Sequence variants of a nanobody designed against the bacterial ribonuclease VapC

The starting design was a nanobody (VHH) that sat against a largely helical face of bacterial ribonuclease VapC and an adjoining loop. All structures were predicted, and every effect on binding described here reflects a computed assessment of the interface rather than a laboratory measurement.

Target sequence: MYTLDTNAIIYFLKGEESAVDVIRPILSQDAPVYVSTITELELFSYSSLTEEDEEKIEVALSMVRIEPLTSHIARIAGDLRRLYSRLATPDSAIAATALFTRSTLITRNTRDFRRIDELSVMPI

Starting nanobody: QLQLVESGGGLVQAGGSLRLSCTASGSARGMGWFRQGPGKEREFVAVINVKSGRTYYVDSVKGRFTISRDNAKNTLYLQMNSLKSEDTAVYYCAAAGPGSYFFDYWGKGTRVTVSS

The two are predicted to dock like this:
Amino acid sequence: MYTLDTNAIIYFLKGEESAVDVIRPILSQDAPVYVSTITELELFSYSSLTEEDEEKIEVALSMVRIEPLTSHIARIAGDLRRLYSRLATPDSAIAATALFTRSTLITRNTRDFRRIDELSVMPI
Amino acid sequence: QLQLVESGGGLVQAGGSLRLSCTASGSARGMGWFRQGPGKEREFVAVINVKSGRTYYVDSVKGRFTISRDNAKNTLYLQMNSLKSEDTAVYYCAAAGPGSYFFDYWGKGTRVTVSS
């Protein structure tokens, strides 16, 4: 099982080779791939979003399970923020989603996430 | 339509080696091996970017399996060493079409059985 962070999806949609090479096989297997609703928020927050960009985002989201940022996951994220200084709110929510689903987090930001002891991280 | 035909499966003892082959009828952007064990979901094993030659492996096979491609023959290989009983599966060759987010083309599979 895998969770994608926001940057992983962005690089994938842009066709960045190292992201595509890691994410495409993960999407082609049977095991679930998760995306947090905080990632959904970040993807649609881009101020220069074109109609073409929205279509690409919709296709990508159709291939994953969108995991809501529930009260339970939000409290895990809050605990992570207290334990790990400078962990931003979106990153804490994404890490909490990966911990809750017992999945491996796919990210380029390995520096911030590998500090989290119980979190499995796969770099792009 | 890209056709993929696997071969090289069989019965092998634990600790043994086996080489799988997959012949493609045309070119692909990315190729890979997937497997489905008894009562399990299909999982990715190894992939190769056809242009760059860059490879990626699932952690459970790193250091034991090697993916390679012979571009002249349009043939993908999986060299499997130090085989374990948990490697028992049907192995599928797969390929990605241009611009695809998925592996769109799949072989029928070749069975690998690892006995103790």
């Amino acid at each position: 099982m895998y969770t994608l962070d926001t940057n992983a999806i962005i690089y994938f949609l842009k066709g960045e080779e190292s992201a595509v090479d890691v994410i495409r096989p993960i999407l082609s297997q049977d095991a679930p791939v998760y995306v947090s609703t905080i990632t959904e928020l970040e993807l649609f927050s881009y101020s220069s979003l074109t109609e073409e960009d929205e279509e690409k985002i919709e296709v990508a989201l159709s291939m994953v399970r969108i995991e809501p940022l529930t009260s339970h996951i939000a409290r895990i994220a809050g605990d992570l923020r207290r334990l790990y200084s400078r962990l931003a709110t979106p990153d804490s929510a994404i890490a909490a989603t990966a911990l809750f689903t017992r999945s491996t987090l796919i990210t380029r930001n390995t520096r911030d996430f590998r500090r989290i002891d119980e979190l499995s991280v796969m770099p792009i | 339509q890209l056709q993929l035909v696997e071969s090289g499966g069989g019965l092998v003892q634990a600790g043994g080696s086996l080489r799988l082959s997959c012949t493609a009828s045309g070119s692909a952007r990315g190729m890979g091996w997937f497997r489905q064990g008894p009562g399990k979901e299909r999982e990715f094993v190894a992939v190769i970017n056809v242009k760059s030659g860059r490879t990626y492996y699932v952690d459970s096979v790193k250091g034991r399996f090697t993916i390679s491609r012979d571009n002249a023959k349009n043939t993908l290989y999986l060299q499997m060493n130090s085989l374990k009983s948990e490697d028992t599966a049907v192995y599928y060759c797969a390929a990605a079409g241009p611009g695809s987010y998925f592996f769109d083309y799949w072989g029928k599979g070749t069975r690998v059985t690892v006995s103790s």

Residues were numbered sequentially along each chain, without an antibody numbering scheme. At the centre of the site, target Pro25 was surrounded by binder Phe34, Phe44, Val47 and Phe103. On one side, binder Glu41, Arg42 and Phe44 engaged target Ser28 to Asp30, with Arg42 forming backbone hydrogen bonds and a salt bridge to Asp30. On the other, binder Asn49 hydrogen-bonded to target Glu17 and Asp21, and binder Tyr56 rested on target Asp21 and Val22. In the binder's CDR3 loop, Tyr101 and Phe102 covered a hydrophobic patch made up of target Phe12, Leu27, Val59 and Met63. Target Arg24 touched binder Ala96, bonded to the backbone of binder Ser100 and lay near binder Arg29.

Each mutant was compared with its parent, the best design at that point. All changes were in the binder.

(1) Changing Phe102 to Leu gave a mutant that ranked better than the starting design. Leucine lay against target Leu27 and Met63, as the phenyl ring had, so this part of the hydrophobic patch did not require an aromatic partner. The smaller, branched side chain may have fitted these neighbours more comfortably, although the contacts alone did not explain the gain. Elsewhere, the salt bridge between binder Arg42 and target Asp30 was lost. This mutant became the parent.

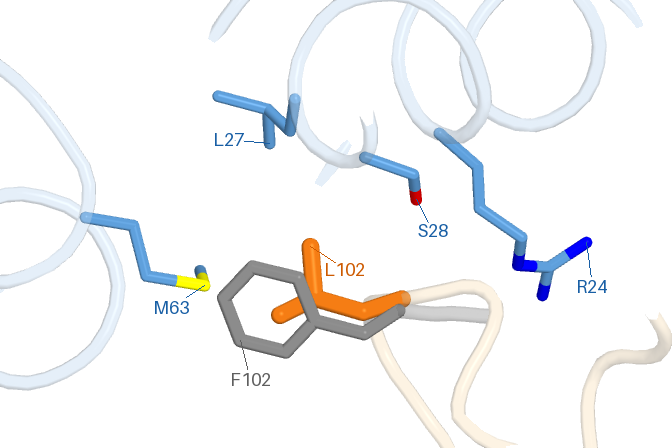
Phe102 to Leu beside target Arg24, Leu27, Ser28 and Met63, with the old side chain in gray, the new one in orange and target residues in blue. Throughout, dashed lines are the polar contacts of just the one model drawn; the description keeps to bonds found in a majority of the models.

(2) With Ser100 changed to Gln, the design ranked worse. Both residues hydrogen-bonded to target Arg24 through the backbone, and the mutant added a bond from the backbone of binder Tyr101 to the same arginine. The contacts thus offered no clear cause. Possibly the longer side chain, which found no partner of its own, suited the loop less well. Ser100 was kept.

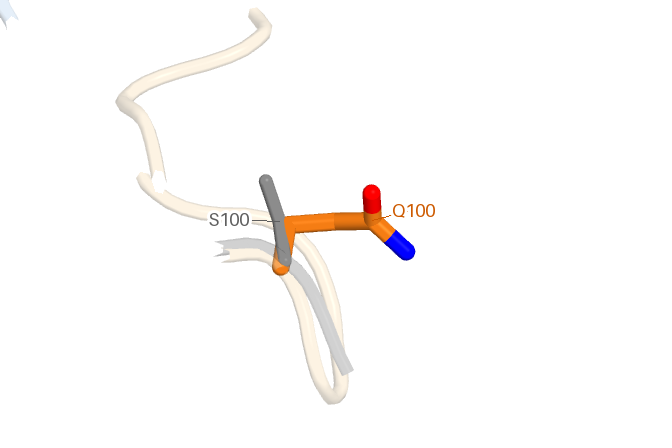
Ser100 to Gln, with no target residue near enough to be drawn.

(3) The Val47 to Tyr mutant ranked far worse than the parent. Valine had made a simple nonpolar contact with target Pro25. Tyrosine kept it and also reached target Asp21, to which it formed a hydrogen bond. The added contacts did not make a better interface, perhaps because a large ring crowded a region where binder Asn49 and Tyr56 already met Asp21. Val47 stayed.

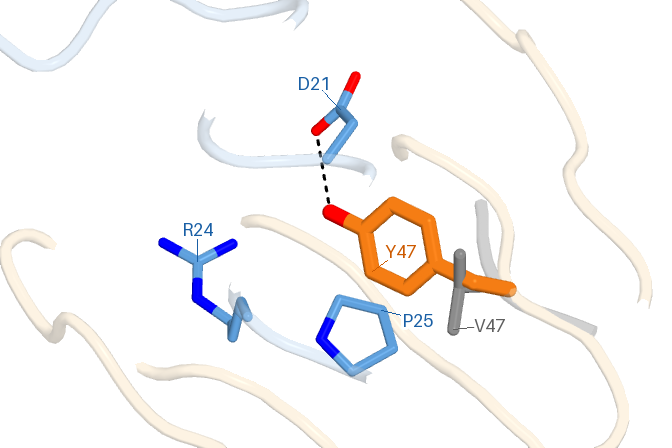
Val47 to Tyr, shown with target Asp21, Arg24 and Pro25.

(4) Ser52 to His left the ranking about the same. Serine had only grazed target Glu17, whereas histidine hydrogen-bonded to it, and the salt bridge from binder Arg42 to target Asp30 reappeared. A hydrogen bond at the rim of an interface often does little more than replace bonds to water, which may explain the lack of benefit. The change was not carried forward.

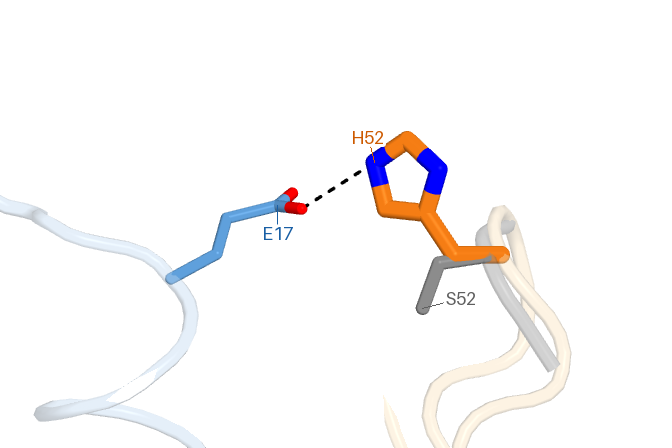
Ser52 to His next to target Glu17.

(5) When Asn49 was changed to Val, the mutant ranked far worse. The asparagine had rested against target Asp21 and hydrogen-bonded to both Glu17 and Asp21. With valine, the nanobody could not be placed reliably on the target. A valine side chain has no hydrogen-bond donor to offer these carboxylates, so the loss of a polar anchor was a likely cause. The parent retained Asn49.

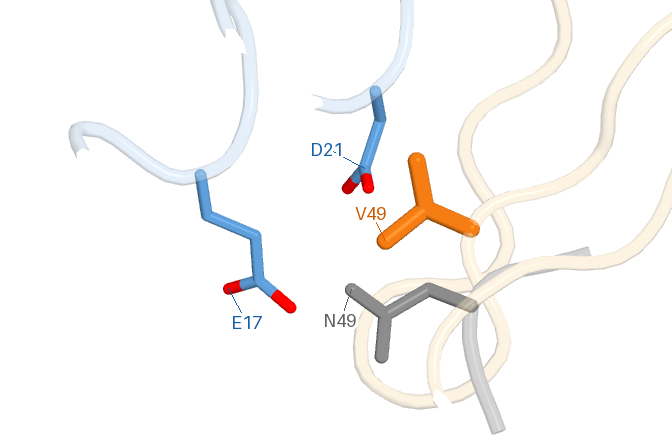
Asn49 to Val, shown with target Glu17 and Asp21.

(6) A double mutant, Ser52 to Tyr with Tyr101 to Arg, ranked far worse. In the parent, Ser52 lay at the edge of target Glu17, while Tyr101 covered target Phe12, Leu13, Val59 and Met63. No dependable binding arrangement was predicted for the mutant. Bringing a charged guanidinium group to a nonpolar patch was plausibly costly, but its effect could not be separated from that of the added bulk at position 52. Neither change was kept.

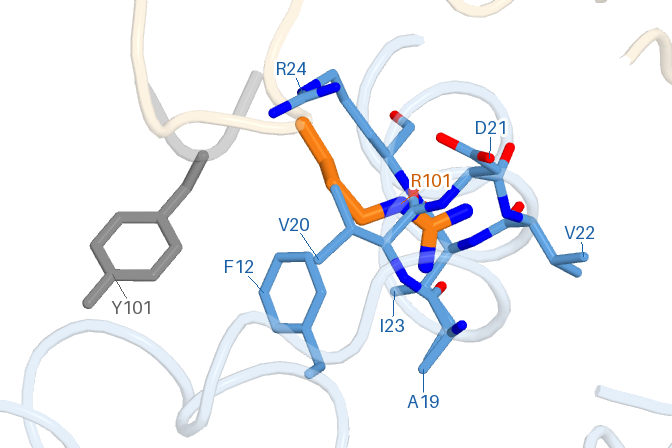
Tyr101 to Arg, with the mutant superimposed on the parent's pose, beside target Phe12 and Ala19 through Arg24.

(7) Phe103 to Leu ranked far worse than the parent. Like phenylalanine, leucine contacted target Arg24, Pro25 and Ser28, and its backbone still bonded to Ser28. Since the partners were unchanged, the difference presumably lay in how well they were covered, a broad, flat ring matching this stretch of helix more closely than a branched aliphatic group. Phe103 remained in place.

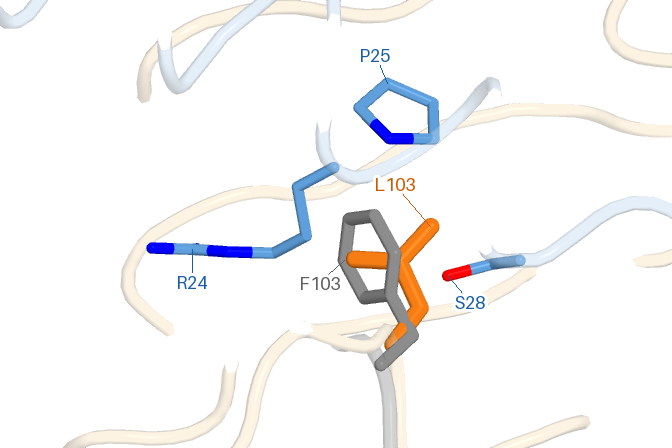
Phe103 to Leu against target Arg24, Pro25 and Ser28.

(8) Combining Gly97 to Arg with Tyr101 to Leu produced a design that ranked worse. Glycine had made no consistent contact, whereas arginine brought a positive charge close to target Arg24. The nanobody also adopted a different pose, in which Leu101 kept target Phe12 and Met63 but exchanged Leu13 and Val59 for Leu27, Ala60 and Val64. Charge repulsion may have contributed to the shift, although this mutant did not isolate either change. The parent was retained.

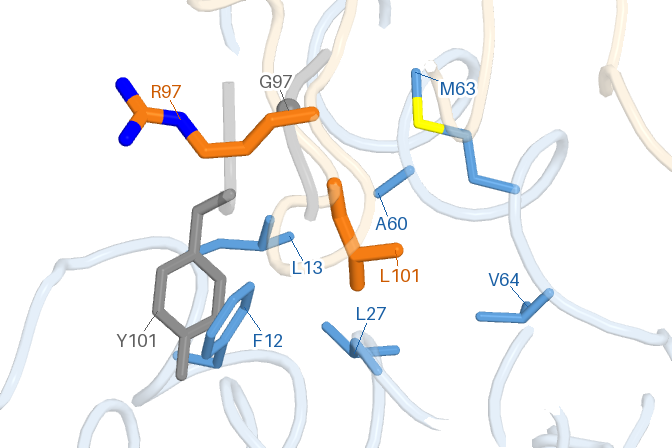
Tyr101 to Leu and Gly97 to Arg, with the parent superimposed on the new pose, beside target Phe12, Leu13, Leu27, Ala60, Met63 and Val64.

(9) The mutant carrying both Leu102 to Trp and Phe103 to Trp ranked far worse. Leu102 had contacted target Leu27 and Met63, and Phe103 had lain across target Arg24, Pro25 and Ser28. The mutant's position on the target was too uncertain for contacts to be assigned. Two adjacent indole rings may have been more than this surface could accommodate, though either alone might have been responsible. Both changes were dropped.

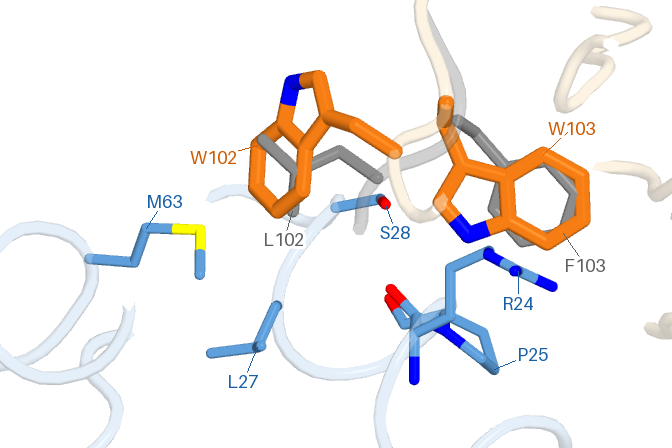
Leu102 to Trp and Phe103 to Trp, overlaid on the parent's pose, with target Arg24, Pro25, Leu27, Ser28 and Met63.

(10) After Phe103 was changed to Asn, the design ranked far worse. The ring that had covered target Arg24, Pro25 and Ser28 was gone, and the prediction no longer settled on a trustworthy complex. A short, polar amide was probably a poor substitute against the hydrocarbon ring of proline. Together with mutant 7, this suggested that the side chain at position 103 was a major support of the interface. The parent was unchanged.

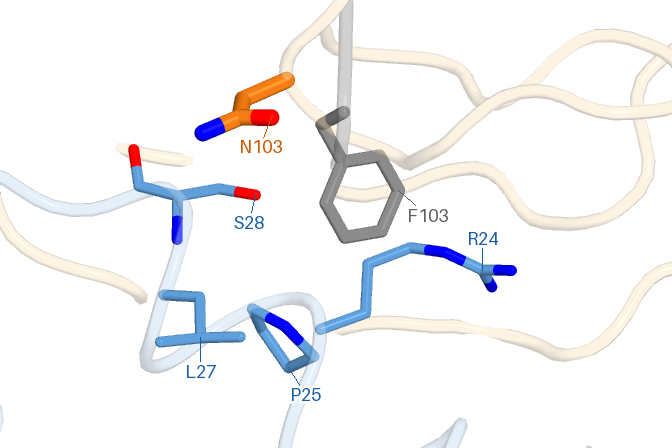
Phe103 to Asn, overlaid on the parent's pose, with target Arg24, Pro25, Leu27 and Ser28.

(11) Asn49 to Lys and Tyr101 to Val, made together, ranked far worse. The first change removed the amide that had bonded to target Glu17 and Asp21, and the second shortened the side chain covering target Phe12, Leu13, Val59 and Met63. No reliable pose emerged. Lysine complemented the acidic pair in charge, but may have been too long and flexible to reproduce the geometry of asparagine. This mutant alone could not apportion the loss, and neither change was adopted.

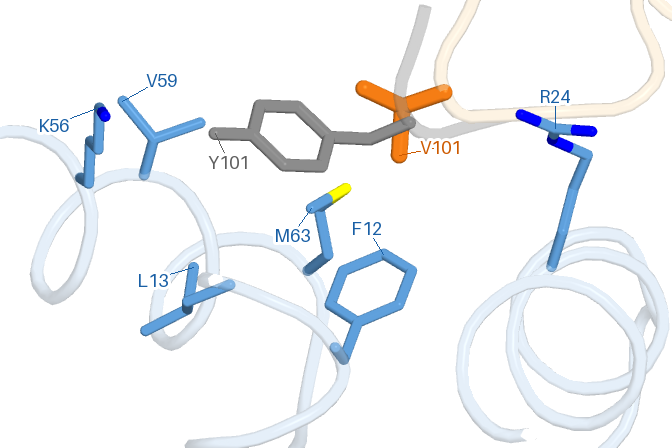
Tyr101 to Val, shown with target Phe12, Leu13, Arg24, Lys56, Val59 and Met63.

(12) Pairing Tyr56 to Arg with Phe103 to Asp gave a mutant that ranked far worse. Tyr56 had rested on target Asp21 and Val22, and Phe103 on target Arg24, Pro25 and Ser28. Each new residue might in principle have met an opposite charge, Asp21 or Arg24, yet the complex could not be modelled with confidence. In light of mutants 7 and 10, losing the ring at position 103 may have been sufficient, which left the effect of Arg56 unknown. Both changes were discarded.

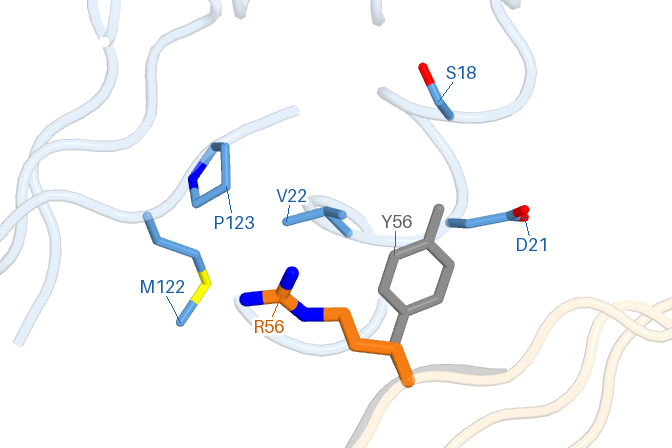
Tyr56 to Arg, overlaid on the parent's pose, with target Ser18, Asp21, Val22, Met122 and Pro123.

(13) With Arg29 changed to Tyr and Phe103 to Tyr, the design ranked better. Arg29 had held a positive charge near target Arg24, whereas the neutral Tyr29 made no persistent contact with the target. Tyr103 preserved the contacts with target Arg24, Pro25 and Ser28, including the backbone hydrogen bond, and binder Arg42 regained its salt bridge to target Asp30. Relief of repulsion, a better-fitting ring or both could have accounted for the gain. Both changes joined Leu102 in the new parent.

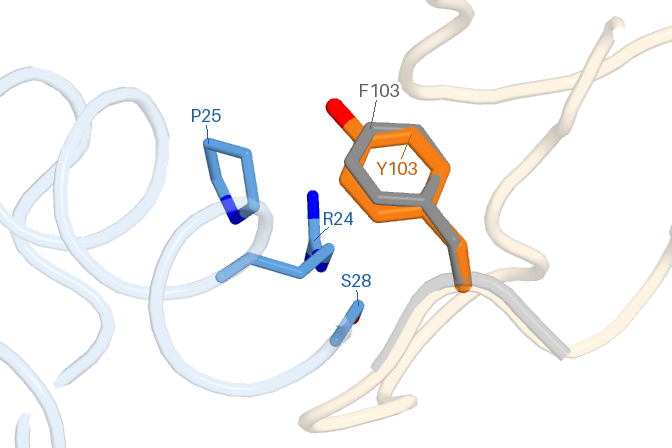
Phe103 to Tyr against target Arg24, Pro25 and Ser28.

(14) Tyr101 to Leu, made on its own, ranked about level with the parent. Leucine touched target Phe12 but gave up Leu13, Val59 and Met63, and the backbone bond from binder Tyr103 to target Ser28 was lost. Position 101 therefore seemed more tolerant than the reach of its tyrosine implied. The result also pointed to Arg97 as the likelier liability in mutant 8, although the parents differed. Tyr101 was kept.

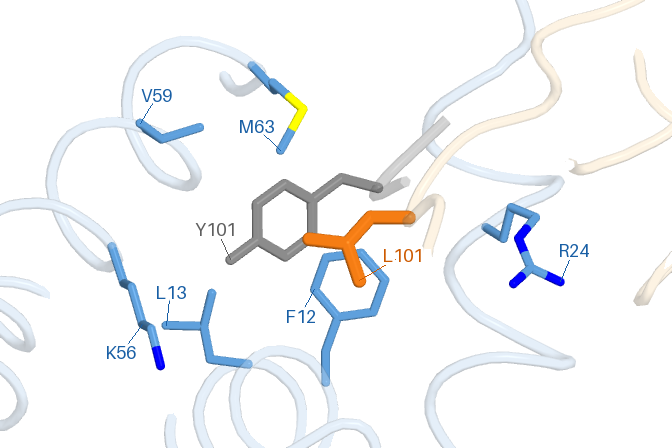
Tyr101 to Leu, shown with target Phe12, Leu13, Arg24, Lys56, Val59 and Met63.

(15) Changing Tyr101 to Val made no appreciable difference to the ranking. Valine kept target Phe12 and Met63 but did not reach Leu13 or Val59, and binder Leu102 lost its own contact with Met63. A modest hydrophobic side chain apparently sufficed here. By inference, Lys49 had been the main problem in mutant 11, though that mutant came from an earlier parent. The change was not taken forward.

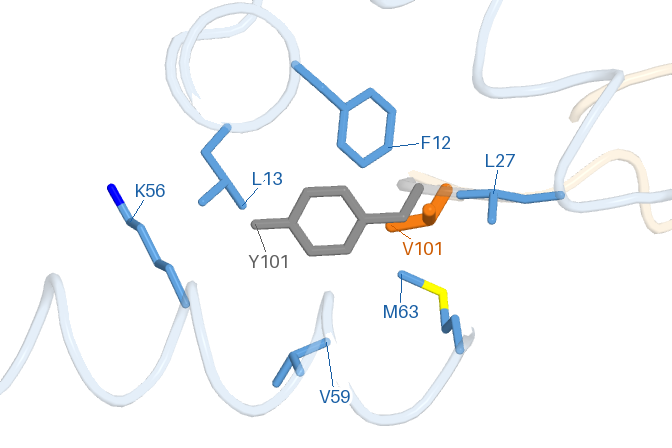
Tyr101 to Val, shown with target Phe12, Leu13, Leu27, Lys56, Val59 and Met63.

(16) The Asn49 to Thr mutant ranked far worse. Threonine still touched target Asp21 but hydrogen-bonded to neither Asp21 nor Glu17, and binder Tyr56 lost its contact with Asp21. A new hydrogen bond between binder Asp59 and target Ser120 did not compensate. As both threonine and the similarly shaped valine fared poorly, the position appeared to need the reach and donor geometry of the asparagine amide, beyond mere polarity. Asn49 was retained.

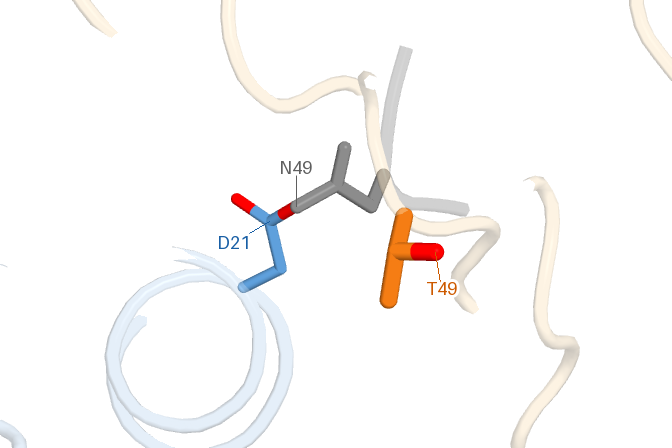
Asn49 to Thr beside target Asp21, with the parent superimposed on the new pose.

(17) When Tyr103 was changed to His, the design ranked worse. Histidine maintained the contacts with target Arg24, Pro25 and Ser28 and the backbone bond to Ser28. Its smaller, more polar ring probably covered them less effectively. The decline was milder than those seen with leucine and asparagine in the earlier parent, consistent with a preference for a flat aromatic face, ideally a six-membered one. Tyr103 stayed.

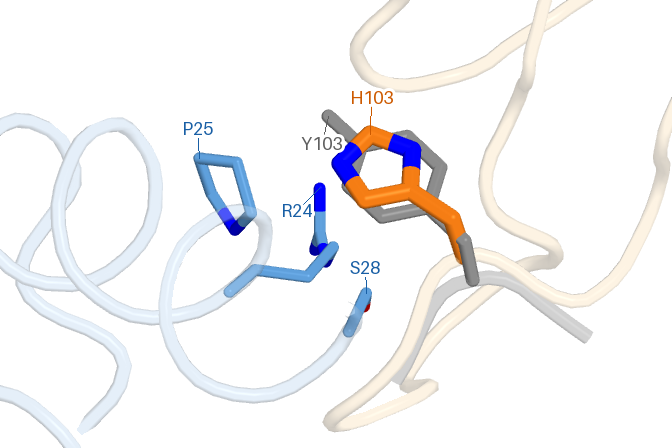
Tyr103 to His against target Arg24, Pro25 and Ser28.

(18) Gly97 to Gln together with Pro98 to Ala ranked better than the parent. Neither original residue had been in regular contact with the target. In the mutant, Gln97 only brushed target Arg24 and Ala98 had no lasting partner, so direct contacts did not explain the gain. Replacing a glycine and a proline alters the conformations open to a backbone, and may have helped CDR3 present residues 100 to 103. The two changes were not tested separately, and both were kept.

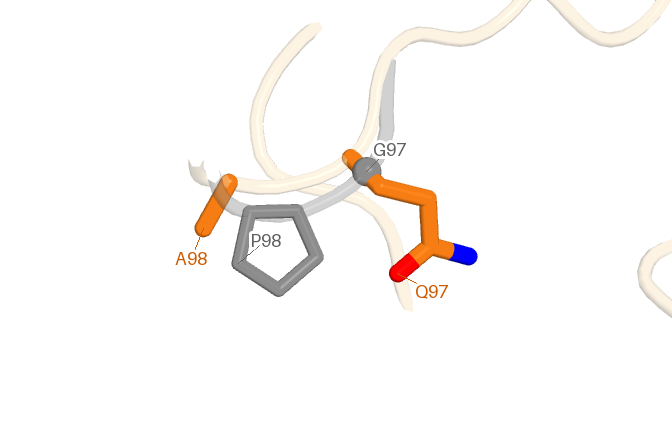
Gly97 to Gln and Pro98 to Ala, with no target residue near enough to be drawn.

Mutant 18 was the best design overall. It ranked far better than the starting design, and its interface was predicted with confidence. It carried Arg29 to Tyr, Gly97 to Gln, Pro98 to Ala, Phe102 to Leu and Phe103 to Tyr.

Final nanobody: QLQLVESGGGLVQAGGSLRLSCTASGSAYGMGWFRQGPGKEREFVAVINVKSGRTYYVDSVKGRFTISRDNAKNTLYLQMNSLKSEDTAVYYCAAAQAGSYLYDYWGKGTRVTVSS

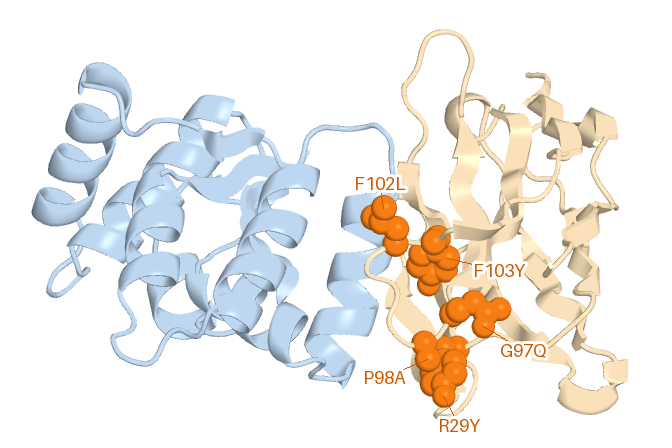
The whole final complex, with the target in pale blue, the binder in pale orange and the side chains that differ from the start as orange spheres.

Taken together, the predictions favored a binder with two well-matched anchors. One was asparagine at position 49, hydrogen-bonding to target Glu17 and Asp21. The other was tyrosine or phenylalanine at position 103, lying across target Arg24, Pro25 and Ser28. Around these, compact residues were preferred: leucine over phenylalanine at 102 against target Leu27 and Met63, valine over tyrosine at 47 against target Pro25, and serine over glutamine at 100. Position 101 accepted tyrosine, leucine or valine against target Phe12. Binder Phe34, Glu41, Arg42 and Phe44 held the target from Pro25 to Asp30 in both the starting and final models but were never varied, and binder Tyr56 was never changed alone, so their requirements remained open.

The predictions disfavored replacing the amide at 49, giving up the six-membered ring at 103 and adding bulk at 47, even when contacts were preserved or gained. With less certainty, because the evidence came from paired changes, they also argued against tryptophans at both 102 and 103 and against a charged residue at 101, and favored neutral side chains over arginine at 29 and 97, near target Arg24.